The target is a PH domain-containing protein: MSRDERDEWLGSFLTQMEVSRLESVSVLVSSRRALGLVALLESWHSHVVRISGELDLPGSDRTAWGAYDLIAALALRSLLARGLENAEPSSLGGFKRALNDVDSRFREFTEYDESGVVRRIDSEGRPSDEWWWDRIPSSGPIRREIEQINHSSDSGHD

The starting minibinder is: MRRLSNEEFRRRMKRLFRENEDDKNVSLRDILRKLNEETGRRFSDSFIEETSDDALVAMVAAMIRR

Predicted starting complex, target first:
Amino acid sequence: MSRDERDEWLGSFLTQMEVSRLESVSVLVSSRRALGLVALLESWHSHVVRISGELDLPGSDRTAWGAYDLIAALALRSLLARGLENAEPSSLGGFKRALNDVDSRFREFTEYDESGVVRRIDSEGRPSDEWWWDRIPSSGPIRREIEQINHSSDSGHD
Amino acid sequence: MRRLSNEEFRRRMKRLFRENEDDKNVSLRDILRKLNEETGRRFSDSFIEETSDDALVAMVAAMIRR
């Protein structure tokens, strides 16, 4: 996704004034680093677009993202949820609409993870209200790798 | 050599971050590449290369703080 496409997407939900207000809202990500809510939103958007664009790639394509790349994206979404707690609700209108746009895209190419395999691969005991941890891509290279990991763990068969 | 569990993987990741968090000469991408070498390729090369610095920081923070 090009820089111009990202700027257009963000601008369709947030004015520059709204972005500026939200730039002061951040989440500590280490003892010395903080990230803003807008950066987290843009990162979630970028990750979802990348994953959705790879659904047709063959399993042999080494450039395609895999299971742990999905885990990383979901963890980023969890951090975004924690960061929302730091903002005034009245300042979040356009931000929440943008977030819902990305979340809806994620829901479109995923399905409910009946066996809980994504949560098991993550192994961090994520909160039950973090619905994105209950989703698994319906197809594509990430789905196939998750199935391979789950098959190896579950069966032990040759 | 046996495959590391997710718990062992996370412990290794936490250790690498603690050892390098104050070293301005070590990038987060280098840490993730080293982690891939030590634990088997857990993250794709394209993820490490193409994900922004901000997203990598956020991702790792979210993966190791719990």
């Amino acid at each position: 996704m090009s820089r111009d496409e990202r700027d257009e997407w963000l601008g369709s939900f947030l004015t520059q004034m709204e972005v500026s207000r939200l730039e002061s809202v951040s989440v500590l990500v280490s003892s010395r680093r903080a990230l803003g809510l807008v950066a987290l939103l843009e990162s979630w958007h970028s990750h979802v677009v990348r994953i959705s664009g790879e659904l047709d790639l063959p399993g042999s394509d080494r450039t395609a993202w895999g299971a742990y790349d999905l885990i990383a994206a979901l963890a980023l979404r969890s951090l975004l949820a924690r960061g929302l707690e730091n903002a005034e609700p009245s300042s979040l209108g356009g931000f929440k609409r943008a977030l819902n746009d990305v979340d809806s895209r994620f829901r479109e190419f995923t399905e409910y993870d009946e066996s809980g395999v994504v949560r098991r691969i993550d192994s961090e005991g994520r909160p039950s209200d973090e619905w994105w941890w209950d989703r698994i891509p319906s197809s594509g290279p990430i789905r196939r790798e998750i199935e391979q990991i789950n098959h190896s763990s579950d069966s032990g068969h040759d | 050599m046996r495959r590391l569990s997710n718990e062992e993987f996370r412990r290794r990741m936490k250790r690498l971050f603690r050892e390098n968090e104050d070293d301005k000469n070590v990038s987060l991408r280098d840490i993730l590449r080293k982690l891939n070498e030590e634990t088997g390729r857990r993250f794709s090369d394209s993820f490490i290369e193409e994900t922004s610095d901000d997203a990598l920081v956020a991702m790792v923070a979210a993966m190791i703080r719990r």

All structures and binding effects here are predicted from modelled interfaces, not measured.

Start with F47S, in binder helix 3, where the phenylalanine rests against target W65, D69 and A72. If we introduce it, what we see is looser predicted binding. Serine still reaches W65 and hydrogen bonds to D69, but leaves A72. New contacts elsewhere don't compensate, so this spot probably needs the bulk of a ring.

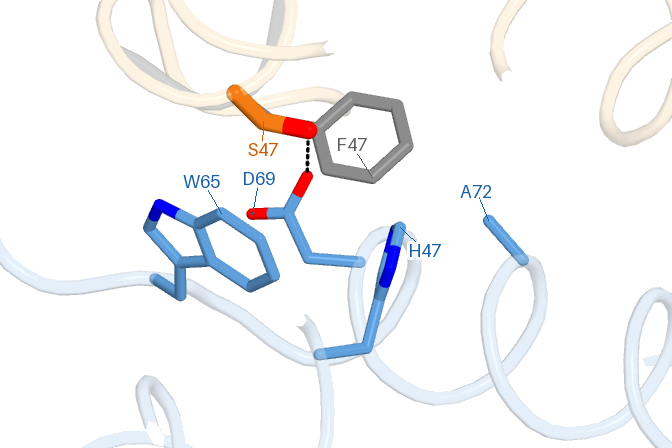
F47S, with the old side chain in gray, the new one in orange, and target H47, W65, D69 and A72 in blue. In every panel, a dashed line is a polar contact in that particular model; the description keeps to bonds found in a majority of the models.

F43H changes a binder loop residue that leans on target Y68. The predicted verdict is an equivalent binder, so F43 stays. Histidine keeps the Y68 contact and adds a hydrogen bond to target D69, while binder N6 and R42 lose theirs to Y68. The gains and losses may simply cancel.

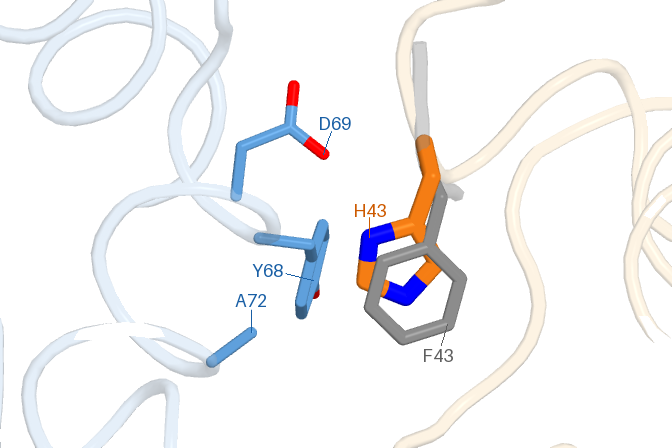
F43H beside target Y68, D69 and A72.

In binder helix 4, M63 touches target A72. If M63L goes ahead, the starting design is expected to be matched as a binder. Leucine spreads over target I71, A72 and A75, but the wider contact brings no clear gain, and the mutation isn't kept.

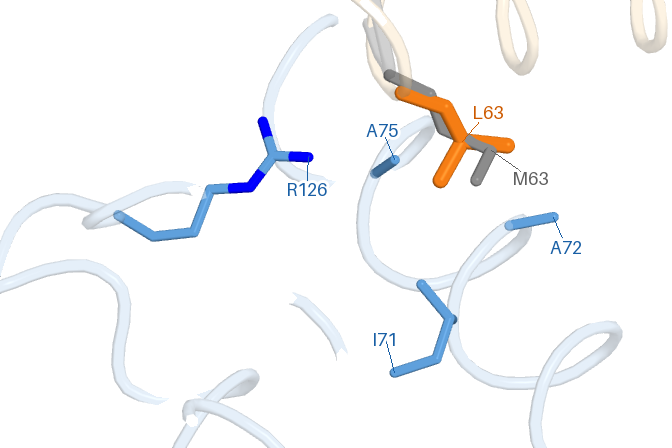
M63L with target I71, A72, A75 and R126.

R65E reverses the charge of a binder loop residue with no consistent target contact. This form is predicted to perform on a par with the starting design. Glutamate finds no lasting partner either, which likely explains the indifference. R65 stays.

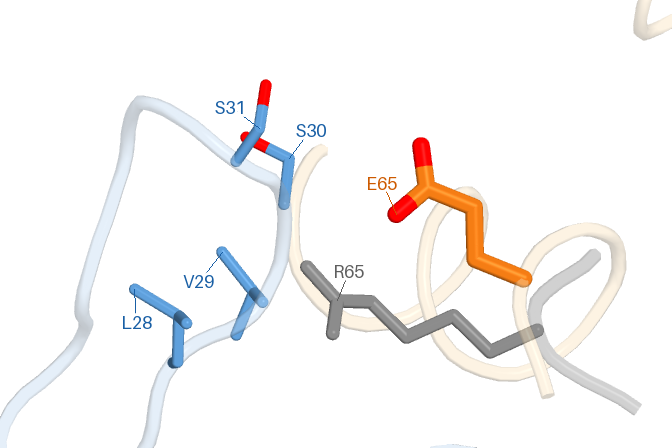
R65E with target L28, V29, S30 and S31.

Binder D22 is another loop residue without a regular partner on the target. Variant D22S is computed to preserve affinity. Serine doesn't engage the target either, so there is presumably little at stake, and the design is left as it is.

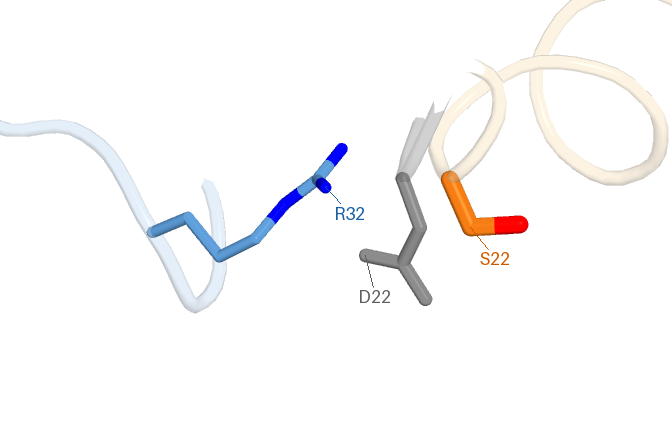
D22S shown with target R32.

M63F puts a ring in place of the binder methionine next to target A72. Introduce it, and predicted binding holds steady. Phenylalanine meets target I71 instead, and binder V57 picks up target L35. The position seems to tolerate several hydrophobic shapes, and the starting design remains our reference.

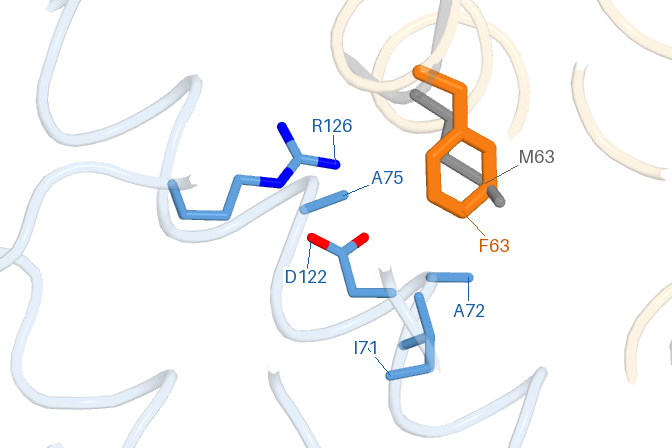
M63F among target I71, A72, A75, D122 and R126.

A62E is in binder helix 4, where alanine sits against target A75 and its backbone hydrogen bonds to target R126. The predicted verdict is an improved binder. Glutamate keeps A75, extends along target S78 and L79, and forms salt bridges with R82 and R126. It probably suits the site because its methylenes cover helix surface while its carboxylate reaches arginines that alanine cannot pair with by charge. We carry A62E forward.

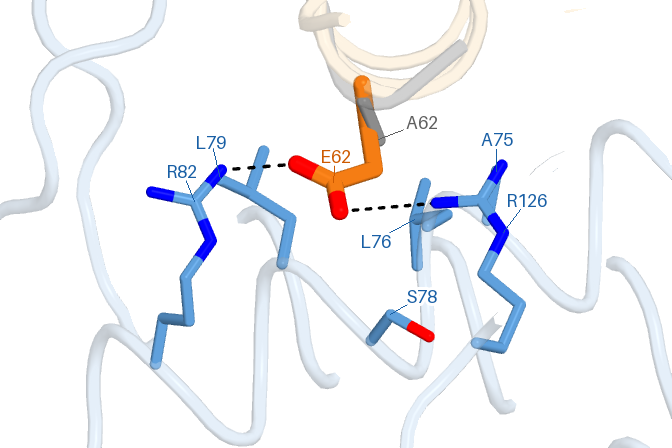
A62E with target A75, L76, S78, L79, R82 and R126.

Binder S46, in helix 3, hydrogen bonds to target R50 and to the backbone of target T63, which it also nestles against. If S46R goes ahead, the best design so far, now carrying A62E, is expected to remain the better binder. Arginine holds on to T63 and gains a salt bridge to target E54, but brings positive charge close to R50. That repulsion may outweigh the new pairing.

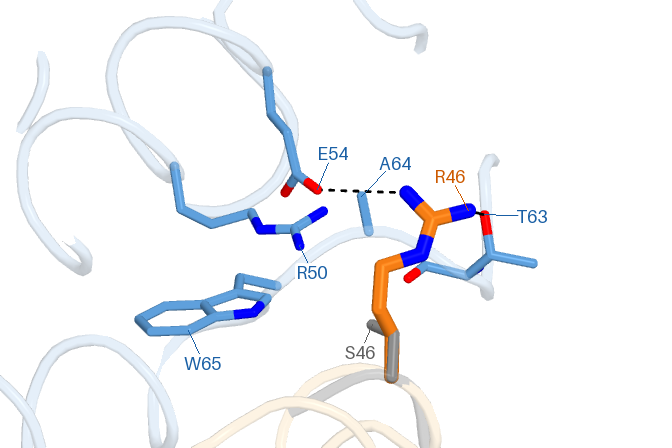
S46R with target R50, E54, T63, A64 and W65.

T51W enlarges a binder loop residue that only grazes target H47 and W65. This form is predicted to perform far worse than the best design so far. Tryptophan presses against target S43, S46 and H47, while binder N6 loses its hydrogen bond to target S123 and binder R65 comes off target R82. A plausible reading is that the ring is too big and shifts how the binder sits.

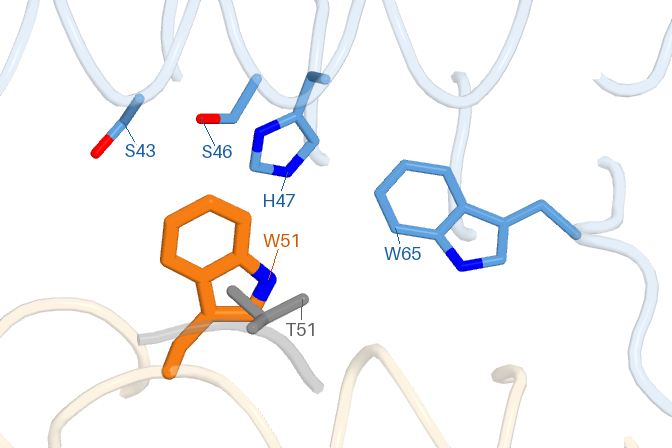
T51W beside target S43, S46, H47 and W65.

S46D puts a negative charge in place of the binder serine that links target R50 and T63. This variant is computed to lower affinity. Aspartate makes a salt bridge with R50 but gives up T63, including the backbone hydrogen bond. Since both charges lose here, the small neutral hydroxyl looks like the better fit.

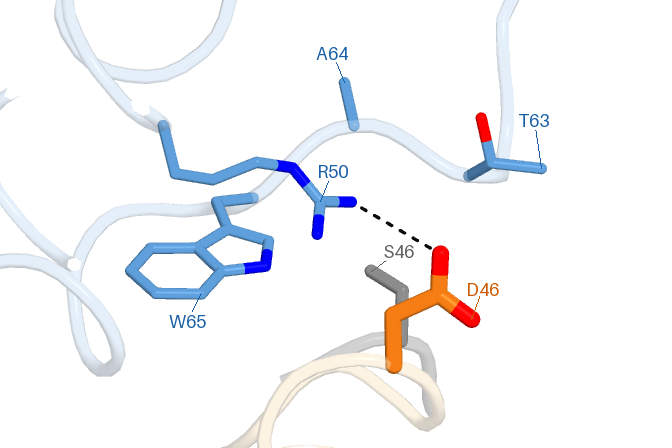
S46D with target R50, T63, A64 and W65.

In binder helix 1, N6 hydrogen bonds to target Y68, S123 and the backbone of I121. If we introduce N6L, we see looser modelled binding. Leucine lies against target Y68, I121 and D122, but its side chain cannot hydrogen bond. Nonpolar contact is apparently a poor substitute for that polar network.

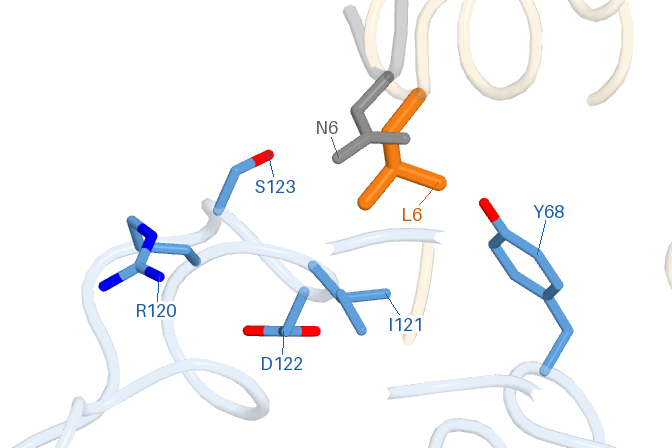
N6L among target Y68, R120, I121, D122 and S123.

S52Y replaces a binder loop serine that just brushes target S43. The predicted verdict is an impaired binder. Tyrosine gains a hydrogen bond to target R6 and nothing else visibly changes, so the contacts don't explain this one.

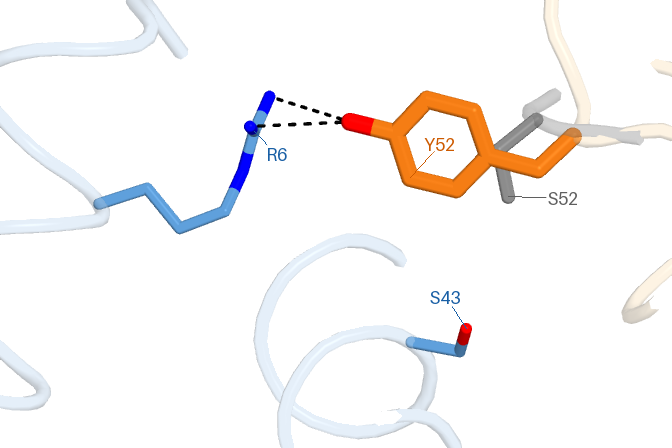
S52Y with target R6 and S43.

Binder M59, in helix 4, fits among target H47, A72 and L76. Make M59L, and the best design so far is expected to stay ahead. Leucine retains only A72, suggesting that methionine's longer, flexible chain reaches surface that a branched one misses.

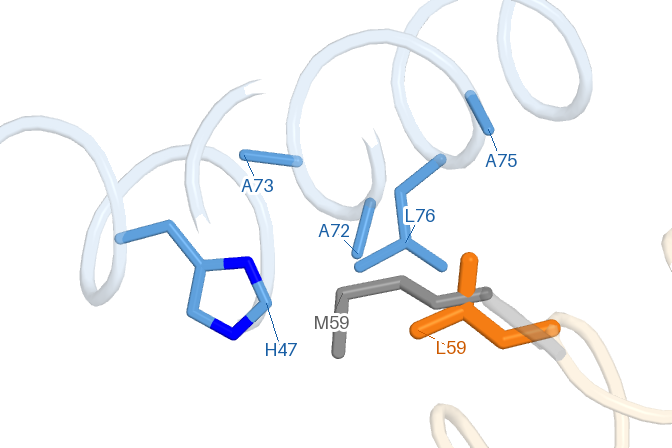
M59L with target H47, A72, A73, A75 and L76.

F43I removes the binder loop ring that rests on target Y68. Against the target, this form is predicted to do far worse than the best design so far. Isoleucine loses Y68 and only skims target D69, and binder S46 loses its hydrogen bond to the target T63 backbone. Given that histidine is tolerated in the starting design, a flat aromatic ring is probably what matters.

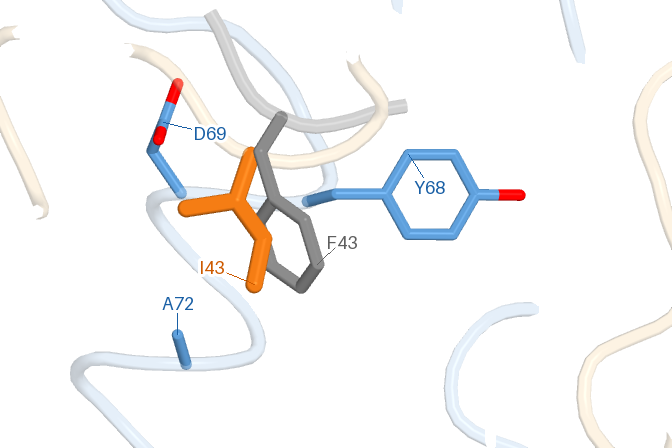
F43I beside target Y68, D69 and A72.

Next door in the loop, binder R42 both lies against target Y68 and hydrogen bonds to it. Variant R42P comes out as affinity-lowering in the prediction. Proline still touches Y68 but cannot supply the hydrogen bond, and its constrained backbone may also distort the loop.

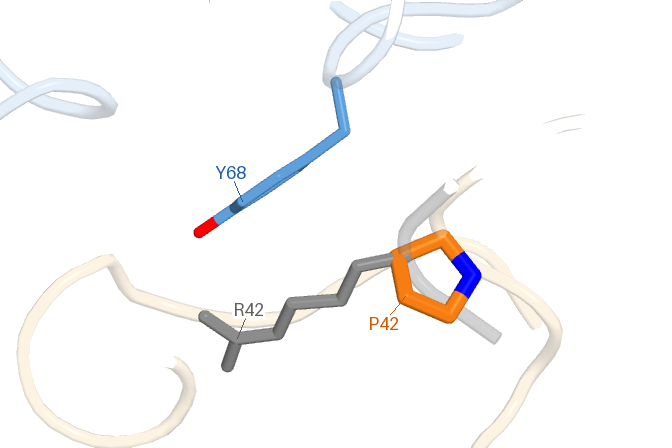
R42P shown with target Y68.

F47Y adds a hydroxyl to the binder ring that sits on target W65, D69 and A72. If we introduce it, we see tighter predicted binding. Tyrosine keeps those contacts and also touches and hydrogen bonds to target H47, although binder S46 loses its bond to target R50. The likely advantage is a new polar partner without the loss of packing seen with serine. F47Y joins A62E in the best design so far.

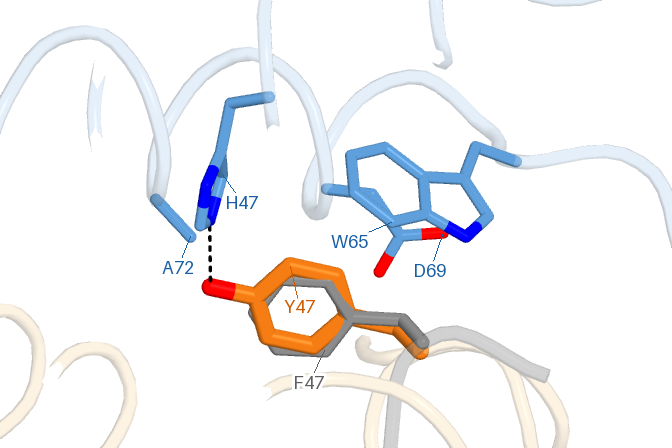
F47Y with target H47, W65, D69 and A72.

Now take M63L on the F47Y+A62E background, where the methionine makes only glancing contact with target I71, A72 and A75. The predicted verdict is an improved binder, and the mutation is kept. Leucine settles against A75, and binder R10 gains a hydrogen bond to target Y68. The same mutation is neutral in the starting design, so the other changes may have left a looser fit that leucine takes up. We can't tell which of them is responsible.

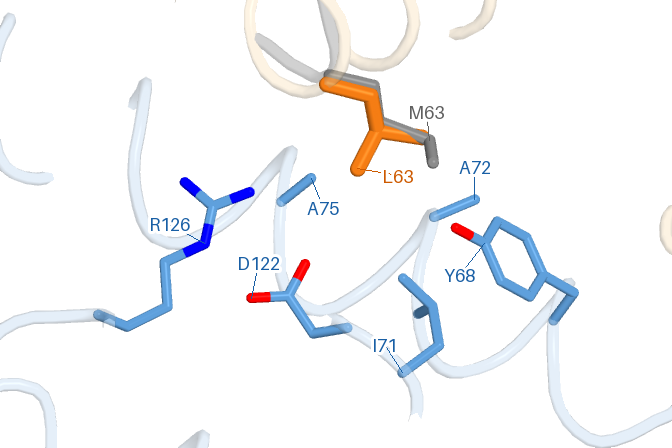
M63L among target Y68, I71, A72, A75, D122 and R126.

The best design overall is F47Y+A62E+M63L, with a confidently modelled interface and far better predicted binding than the start: MRRLSNEEFRRRMKRLFRENEDDKNVSLRDILRKLNEETGRRFSDSYIEETSDDALVAMVAELIRR

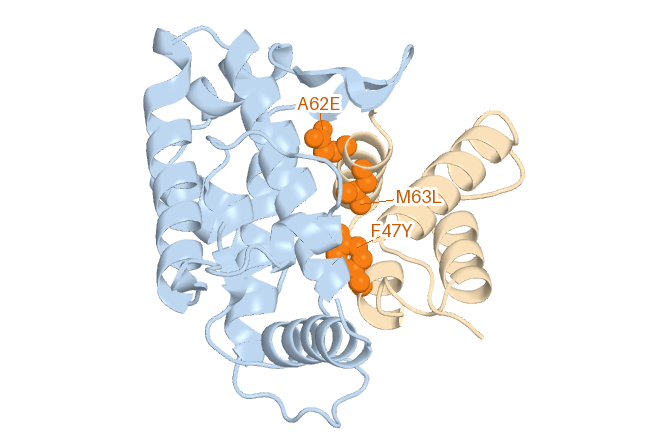
The whole complex, with the target pale blue, the binder pale orange, and the side chains of F47Y, A62E and M63L as orange spheres.

For this target, the predictions favor a binder that covers the helix running from Y68 to R82 and pairs with the polar groups around it. That means tyrosine at binder position 47, to lie over target W65, D69 and A72 while bonding to H47, and glutamate at binder position 62, to meet target R82 and R126. They also favor an aromatic ring at binder position 43 against target Y68, and methionine over leucine at 59. Position 63 accepts several hydrophobic residues, with leucine preferred over methionine once binder Y47 and E62 are present.

Among the binder's polar residues, the predictions favor keeping N6, R42 and the small, neutral S46. The model also pairs binder S44 with target D69, binder E50 with target R50, and binder R10 and K14 with target E124, though no variant tests these directly. Binder positions 22 and 65 are indifferent to the mutations tried in the starting design.

The changes to avoid, by these predictions, are removing the rings at binder positions 43 and 47, putting either charge at 46, placing bulky aromatics at 51 or 52, and trading hydrogen bonds for leucine at 6 or proline at 42.